# Mutating a minibinder against a metal-sensitive transcriptional regulator

The target is a metal-sensitive transcriptional regulator from a Bacillota bacterium.

Target sequence: MADVKARLKRVEGQARGLQKMLDEARSCEEILTQLSAMRSAIGSIATILMVENLEACLLDGRDDPSAQEAIARAKKLFAGFVR

Starting minibinder: SLRRLIDLRRAVVSVLDRLRDRLGRRNPAAARVHRRLSGRLYREEGSYRDAEERSRDDPAGVAELSRRAERFLDAFFDFLARLARELATEPPDA

Backbone model:
């Protein structure tokens, strides 16, 4: 969790930097490149959270039907990596 | 994108390693189940890494890698489902 918050803080900084780039009328290419970097960083955060949730459900709630539901939800979310 | 496919592989391997370590602390028999079920997945990971390497110099290789990522994810979630069932039927303290 602490690592995810640190990564989210970096995304917050990237968003502020992007606002400054817009104020400076930076090129479309520069803006889209930074936006792409932010999307990748957010994707990495989402991956970490999904993996941590799967781990917790499998090890701490293995007799709980919610573990199977967590696996199904993660499967849907991970599909975005390949599509 | 190639970066997302690399991140996917790393995330899956991280889960496998963390699960193996935690199962070993709780129940050596459960760790044996993890090792038995994970063999196919680690072999698929190796093929995935080889495809990644080839894709660095060939944009068409990214499409092949994407198809391998689908197979890799299917193997990963099949592994998780099987692991969950085995842990539910074998007490970790037994």
């Amino acid at each position: 969790m602490a690592d995810v918050k640190a990564r989210l803080k970096r995304v917050e900084g990237q968003a502020r930097g992007l606002q400054k780039m817009l104020d400076e009328a930076r090129s479309c290419e520069e803006i889209l490149t930074q936006l792409s970097a932010m999307r990748s960083a957010i994707g990495s955060i989402a991956t970490i959270l999904m993996v941590e949730n799967l781990e917790a459900c499998l090890l701490d709630g293995r007799d709980d039907p919610s573990a199977q539901e967590a696996i199904a939800r993660a499967k849907k979310l991970f599909a975005g990596f390949v599509r | 994108s190639l970066r997302r496919l690399i991140d996917l592989r790393r995330a899956v391997v991280s889960v496998l390693d963390r699960l193996r370590d935690r199962l070993g602390r709780r129940n050596p028999a459960a760790a044996r189940v993890h090792r038995r079920l994970s063999g196919r997945l680690y072999r698929e990971e190796g093929s995935y890494r080889d495809a990644e390497e080839r894709s660095r110099d060939d944009p068409a290789g990214v499409a092949e890698l994407s198809r391998r990522a689908e197979r890799f994810l299917d193997a990963f979630f099949d592994f998780l489902a099987r692991l969950a069932r085995e842990l539910a039927t074998e007490p970790p303290d037994a």

All structures and changes in binding described here are computed predictions, not measurements.

## Step 1: Glu70 to Phe, Leu73 to Val, Phe77 to Ile, Ala88 to Tyr

These four binder mutations are predicted to weaken binding relative to the starting design, our first incumbent. The binder's third helix originally rests Glu70 against target Val82, Leu73 against target Phe78, and Phe77 against target Ala74, Lys75 and Phe78. Shrinking the latter two side chains may loosen this packing, but the variant has no reliable pose to inspect.

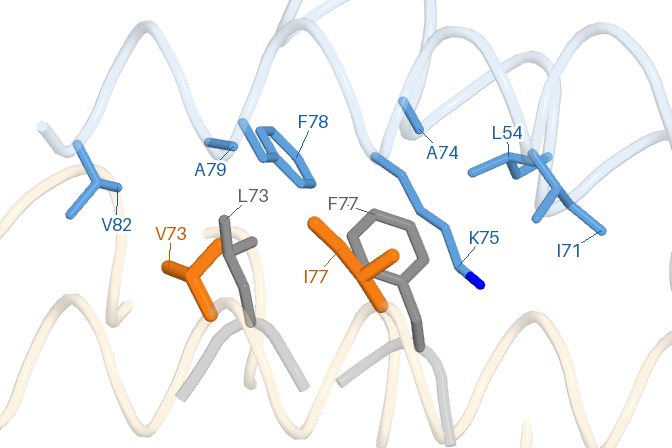
Phe77 to Ile and Leu73 to Val near target Ala74, Lys75 and Phe78, with old side chains gray, new ones orange and target residues blue. The close-ups each come from a single predicted structure, whose polar contacts are dashed; the discussion ignores those that don't recur across predictions.

## Step 2: Arg26 to Met, Asp74 to Trp, Pro92 to Tyr

The predicted effect is negative, and the binding mode becomes uncertain. In the incumbent, Arg26 of the first helix lies against target Leu59 and forms a salt bridge with target Asp60. Uncharged methionine cannot keep that bridge, although the two new aromatic residues at the interface margin could also contribute.

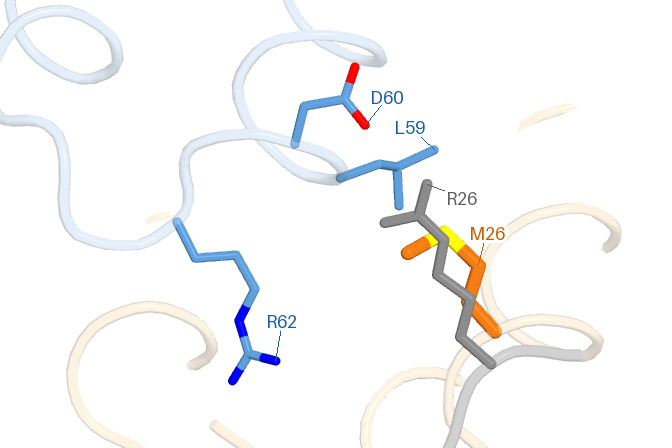
Arg26 to Met beside target Leu59, Asp60 and Arg62.

## Step 3: Arg18 to Gln, Arg22 to His, Ser66 to Met, Ala69 to Asp

The modelled interface deteriorates. Of these binder residues, only Arg22 has a firm contact, a salt bridge with target Glu55. Histidine is shorter and mostly neutral, so it is probably a poor substitute. No trustworthy pose emerges to test that inference.

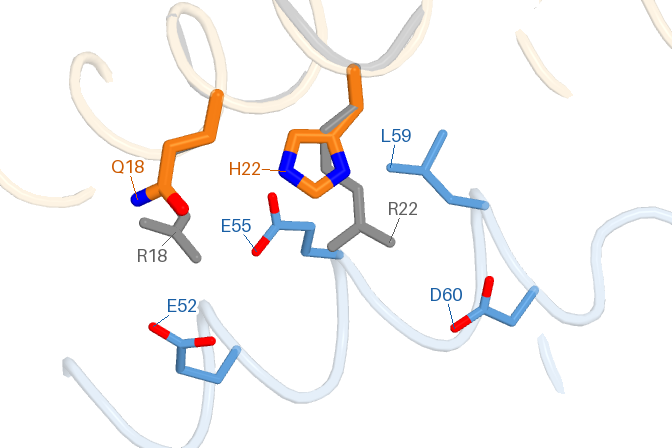
Arg22 to His and Arg18 to Gln, overlaid on the incumbent's pose near target Glu55 and Asp60.

## Step 4: Arg3 to Ala, Phe76 to Gln, Phe77 to Tyr

The modelled interaction gets weaker. Both binder phenylalanines pack against target Phe78 in the incumbent, while Arg3 has no lasting contact. The variant cannot be placed with confidence, perhaps because an amide and a hydroxyl are costly to bury on this nonpolar patch.

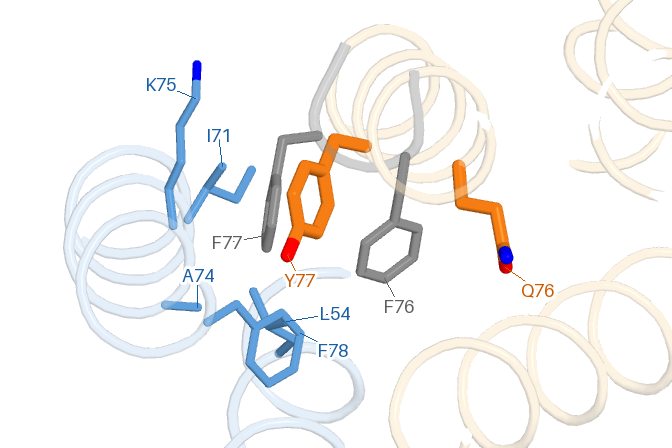
Phe77 to Tyr and Phe76 to Gln, overlaid on the incumbent's pose by target Ala74, Lys75 and Phe78.

## Step 5: Pro91 to Asp

Predicted binding is essentially unchanged. Neither residue engages the target from this position in the binder's tail, and the incumbent stays.

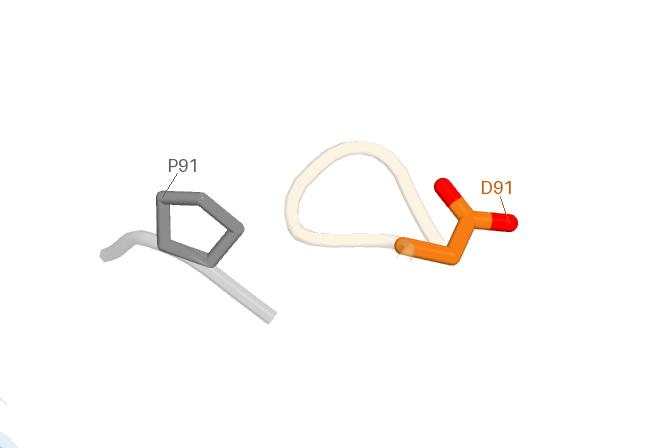
Pro91 to Asp, with the old binder overlaid on the new pose and no target residue close enough to draw.

## Step 6: Leu8 to Ser, Arg18 to Val, Leu19 to Ala, Leu80 to Val

This set is predicted to weaken binding. In the incumbent, Leu8 meets target Phe81, Leu19 meets target Glu55 and Leu58, and Leu80 meets target Leu54 and Ile71. Shortening all three leucines removes nonpolar surface along the interface, which may explain why no convincing pose remains.

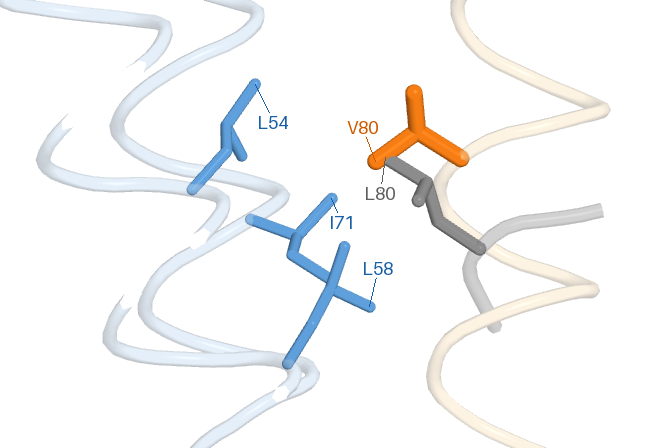
Leu80 to Val near target Leu54, Leu58 and Ile71.

## Step 7: Ala88 to Ser

The predicted effect is neutral, so the mutation is not kept. Alanine in the binder's tail grazes target Arg62 and Asp63, and serine merely grazes target Asp64.

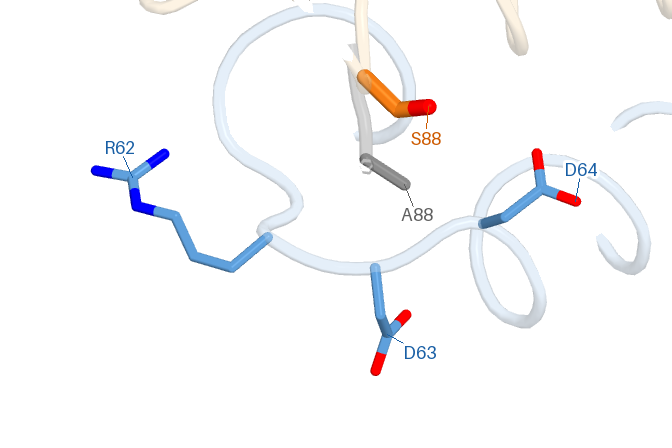
Ala88 to Ser near target Arg62, Asp63 and Asp64.

## Step 8: Arg4 to Val, Val15 to Ser, Phe77 to Leu

The modelled interface improves, and this variant becomes the incumbent. The binder shifts on the target. Its Arg4 had hydrogen-bonded to the backbone of target Gly80 and leaned on target Phe81; the compact valine instead packs against target Gly43 and Phe78. Binder position 15 trades packing on target Val51 for a hydrogen bond to target Glu55. Binder Leu77 keeps the contact with target Lys75 but exchanges target Ala74 and Phe78 for Leu54 and Leu58.

Elsewhere, binder Ser1 gains hydrogen bonds to target Ser40 and the backbone of target Val82, while binder Arg22 loses its salt bridge. The benefit may come from the new seating as a whole and cannot be assigned to one mutation.

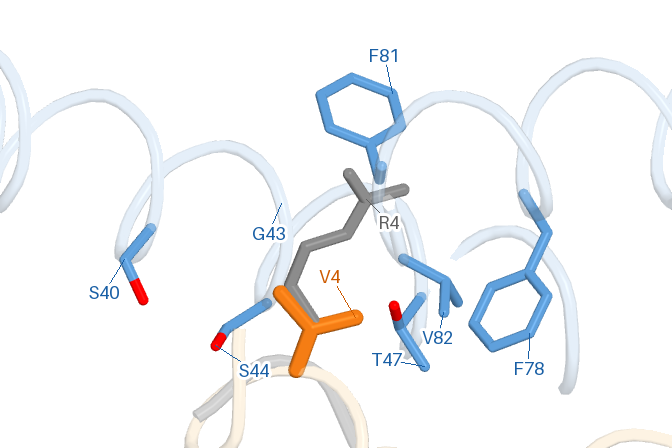
Arg4 to Val near target Gly43, Phe78 and Phe81, with the old binder overlaid on the new pose.

## Step 9: Ala84 to Gly

The predicted effect is strongly negative, with no dependable pose. Binder Ala84 only brushes target Leu58 and Leu59, so lost contact hardly explains it. Glycine makes the backbone more flexible and may destabilize the end of the binder's third helix.

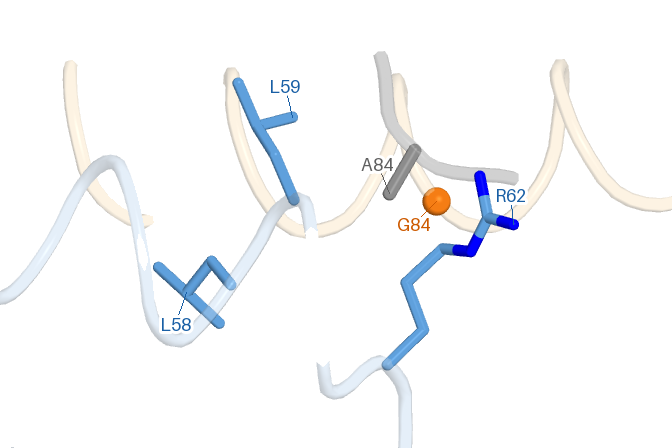
Ala84 to Gly, overlaid on the incumbent's pose near target Leu58 and Leu59.

## Step 10: Leu19 to Ile, Leu80 to Ile, Leu83 to Met, Ala88 to Pro

The modelled interaction gets stronger, and all four mutations are carried forward. Binder Ile19 adds target Leu58 to that position's contacts with target Glu55 and Leu59. Binder position 80 keeps target Leu58 but leaves Glu55 and Leu59 for Leu54 and Ile71. Binder position 83 moves from target Leu59 to Leu58, and Pro88 stays clear of the target.

These mutations alter shape while preserving nonpolar character, which plausibly refines the fit around target Leu58. The gain comes even though binder Leu77 loses target Leu54 and Leu58, and binder Arg3 approaches the like-charged target Arg7.

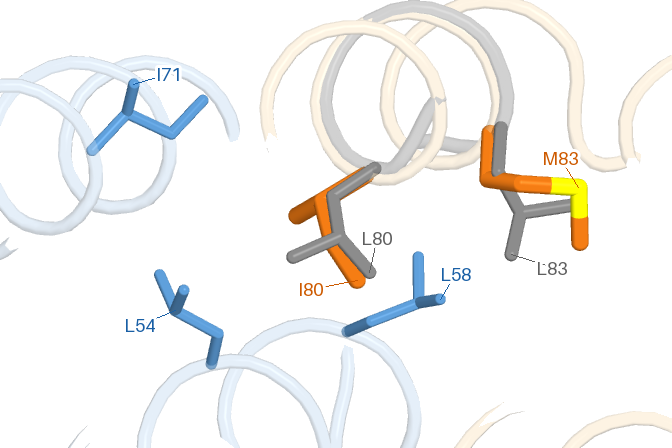
Leu80 to Ile and Leu83 to Met by target Leu54, Leu58 and Ile71, with the old binder overlaid on the new pose.

## Step 11: Val12 to Leu, Leu73 to Arg, Ala81 to Val

Together these are predicted to weaken binding. Binder Leu12 packs on target Val51, which valine only skimmed, and Arg73 keeps target Phe78 while adding target Val82. However, binder Phe76 and Ile80 both lose target Leu54. That loss, or a charge among nonpolar neighbors, may outweigh the new contacts.

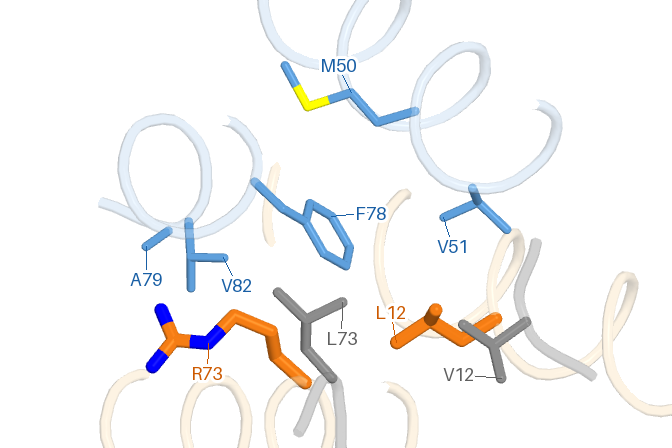
Leu73 to Arg and Val12 to Leu near target Val51, Phe78 and Val82.

## Step 12: Asp7 to Thr, Val12 to Ile, Leu77 to Asp

The modelled interface deteriorates sharply, leaving no credible pose. Binder Asp7 forms a salt bridge with target Arg7 and a hydrogen bond with target Ser44, and threonine cannot supply the charge. Binder Leu77 packs against target Ile71 and Lys75, where aspartate would sacrifice nonpolar contact and risk burying a charge. Either mutation could be costly.

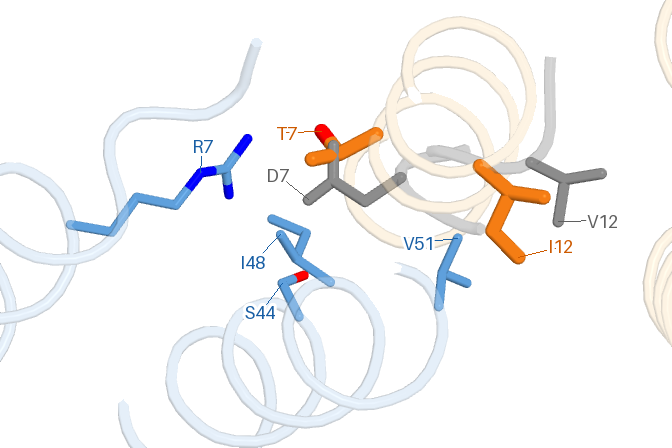
Asp7 to Thr and Val12 to Ile, overlaid on the incumbent's pose by target Arg7, Ser44 and Val51.

## Step 13: Leu73 to Phe

This single mutation is predicted to strengthen binding and gives a new incumbent. Leucine packed only on target Phe78, whereas phenylalanine also reaches target Leu54 and Ala74. Binder Leu77 regains target Leu54 as well. A large, uncharged ring seems to fill this site well, consistent with the setbacks of the variants containing valine or arginine here.

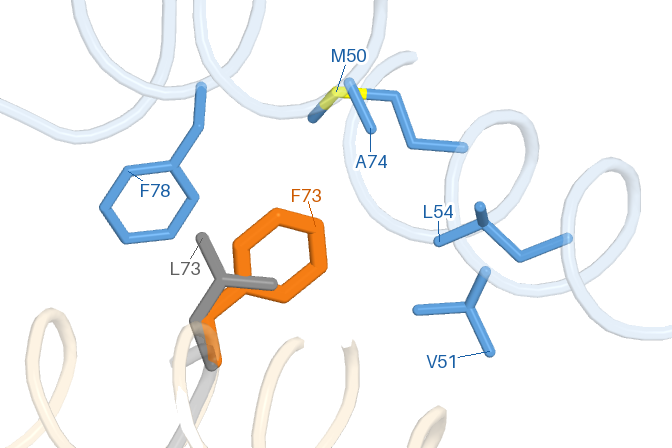
Leu73 to Phe among target Leu54, Ala74 and Phe78.

## Step 14: Thr89 to Arg

The modelled interaction stays about the same, as does the incumbent. From the binder's tail, both side chains make only glancing contact with target Arg62.

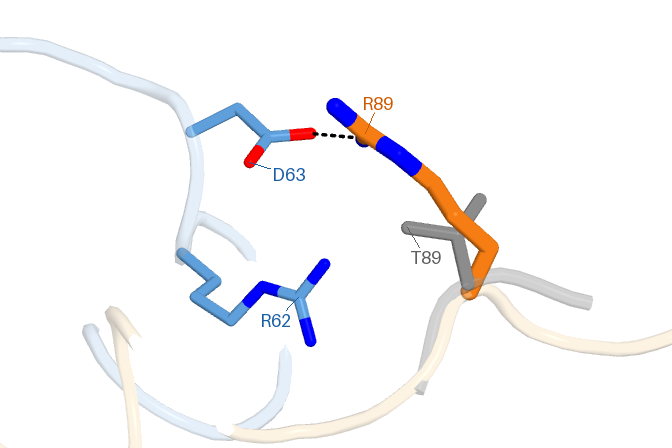
Thr89 to Arg near target Arg62 and Asp63.

## Step 15: Ser15 to Gly, Leu23 to Asn, Glu70 to Asn

The modelled interaction gets much weaker, and the pose is unresolved. In the incumbent, Ser15 hydrogen-bonds to target Glu55, Leu23 rests on target Leu59, and Glu70 lies against target Phe78 while pairing with target Arg83. The mutations remove a hydroxyl, a nonpolar side chain and a charge, so the damage may be cumulative.

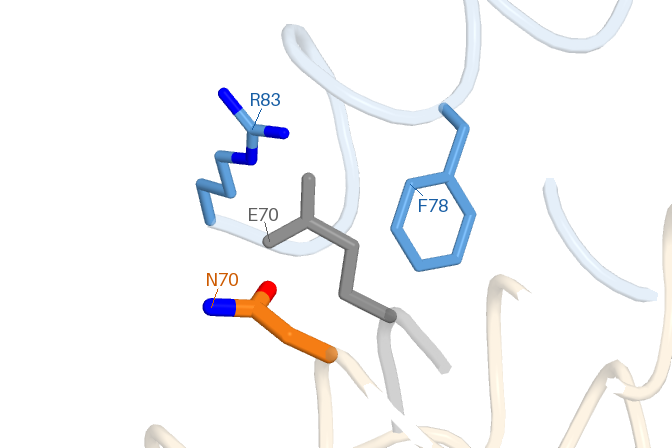
Glu70 to Asn, overlaid on the incumbent's pose by target Phe78 and Arg83.

## Step 16: Val12 to Ile, Asp17 to Glu, Ser55 to Ala

The predicted effect is positive, and the three mutations join the incumbent. Contacts do little to explain it. Binder position 12 still only skims target Val51, and the other two do not engage the target. Binder Leu87 gains target Leu58, while binder Phe73 loses target Leu54. Glutamate and alanine favor helices more than aspartate and serine do, so they may steady the binder's first and second helices.

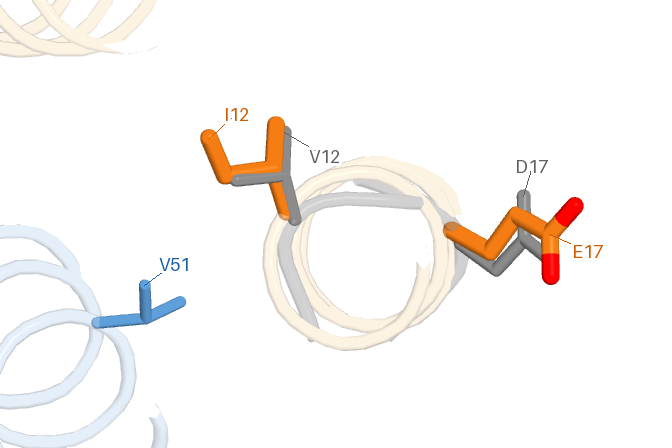
Val12 to Ile and Asp17 to Glu, with target Val51.

## Step 17: Val4 to Tyr, Leu8 to Gln, Phe73 to Met, Ile80 to Val

This combination is predicted to weaken binding greatly. Binder Tyr4 adds a contact with target Ser44, but Gln8 keeps only target Thr47, losing Phe78. Binder Met73 trades target Ala74 for Met50, and the shorter Val80 no longer reaches target Leu54 or Leu58. Binder Ala11 also loses target Ile48 and Val51. Nonpolar packing thins along both contacting helices, a likely cause of the decline.

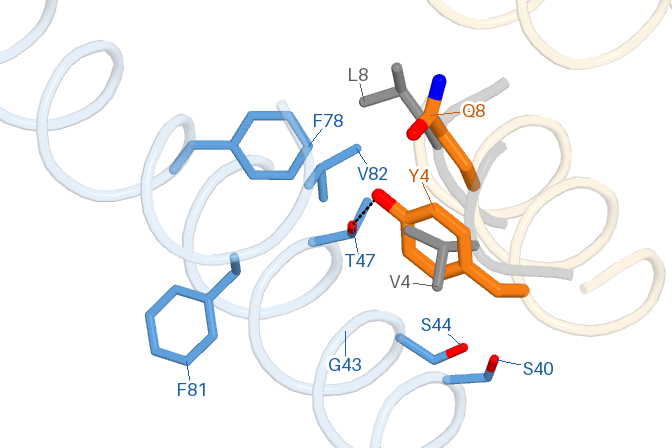
Val4 to Tyr and Leu8 to Gln near target Ser44, Thr47 and Phe78.

## Step 18: His34 to Phe, Tyr48 to Val, Ala84 to Ser

The modelled interface deteriorates severely, with no reliable placement. Binder His34 and Tyr48, in the second helix, make no lasting target contact, and Ala84 only brushes target Leu58 and Ala67. Disturbance of the binder's own fold is a plausible cause. Like glycine in step 9, serine favors a helix less than alanine does.

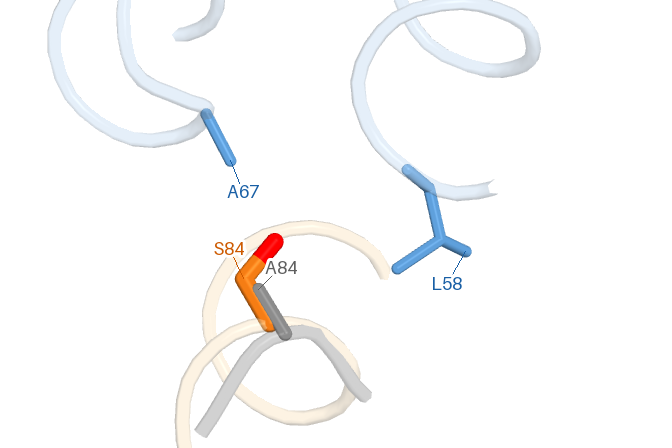
Ala84 to Ser, overlaid on the incumbent's pose near target Leu58 and Ala67.

## Step 19: Leu5 to Ile, Leu8 to Met, Arg26 to Tyr, Ala69 to Pro

The predicted effect is strongly negative, and no clear pose is found. The mutations replace binder Leu8, which packs on target Thr47 and Phe78, and binder Arg26, which hydrogen-bonds to the backbone of target Leu59. Proline, lacking a backbone amide hydrogen, may also kink the binder's third helix.

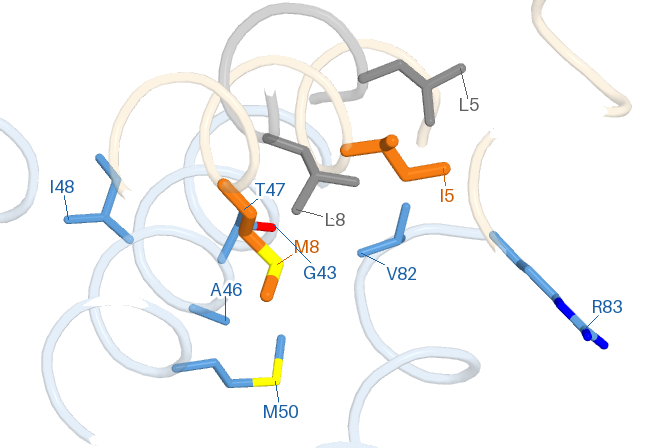
Leu8 to Met and Leu5 to Ile, overlaid on the incumbent's pose near target Thr47 and Val82.

## The resulting design

The best design combines the mutations of steps 8, 10, 13 and 16. Its interface is modelled with confidence, and it is predicted to bind far better than the starting design.

Final sequence: SLRVLIDLRRAIVSSLERIRDRLGRRNPAAARVHRRLSGRLYREEGSYRDAEERARDDPAGVAELSRRAERFFDAFLDFIARMARELPTEPPDA

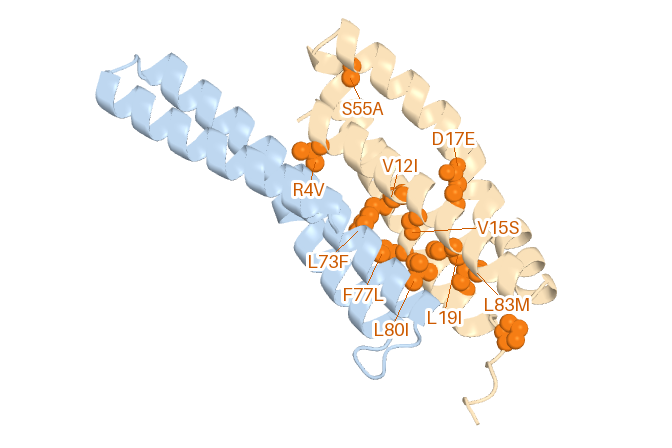
The final complex, with the target pale blue, the binder pale orange and side chains that differ from the start as orange spheres.

## What this target wants from a binder

The predictions favor two helices presenting closely fitted nonpolar side chains. On the binder's third helix, Phe73 covers target Ala74 and Phe78, while Phe76, Leu77 and Ile80 converge on target Leu54. Binder Ile19, Ile80, Met83 and Leu87 surround target Leu58. On the first helix, compact Val4 and Ala11 sit against target Gly43 and Val51 respectively, with Leu8 on target Phe78 and Leu23 on target Leu59. Only Phe73 is supported by an improvement tested alone.

Around this core, the models favor complementary polar groups: binder Asp7 and Glu70 for target Arg7 and Arg83, binder Ser15 and Arg18 for target Glu55, and binder Arg22 for target Asp60.

The predictions disfavor sets of mutations that shorten core side chains, put polar groups among them or remove salt bridges. They also argue for keeping alanine at binder position 84 and avoiding glycine or proline within the contacting helices. Single mutations at binder tail positions 88, 89 and 91 make little predicted difference.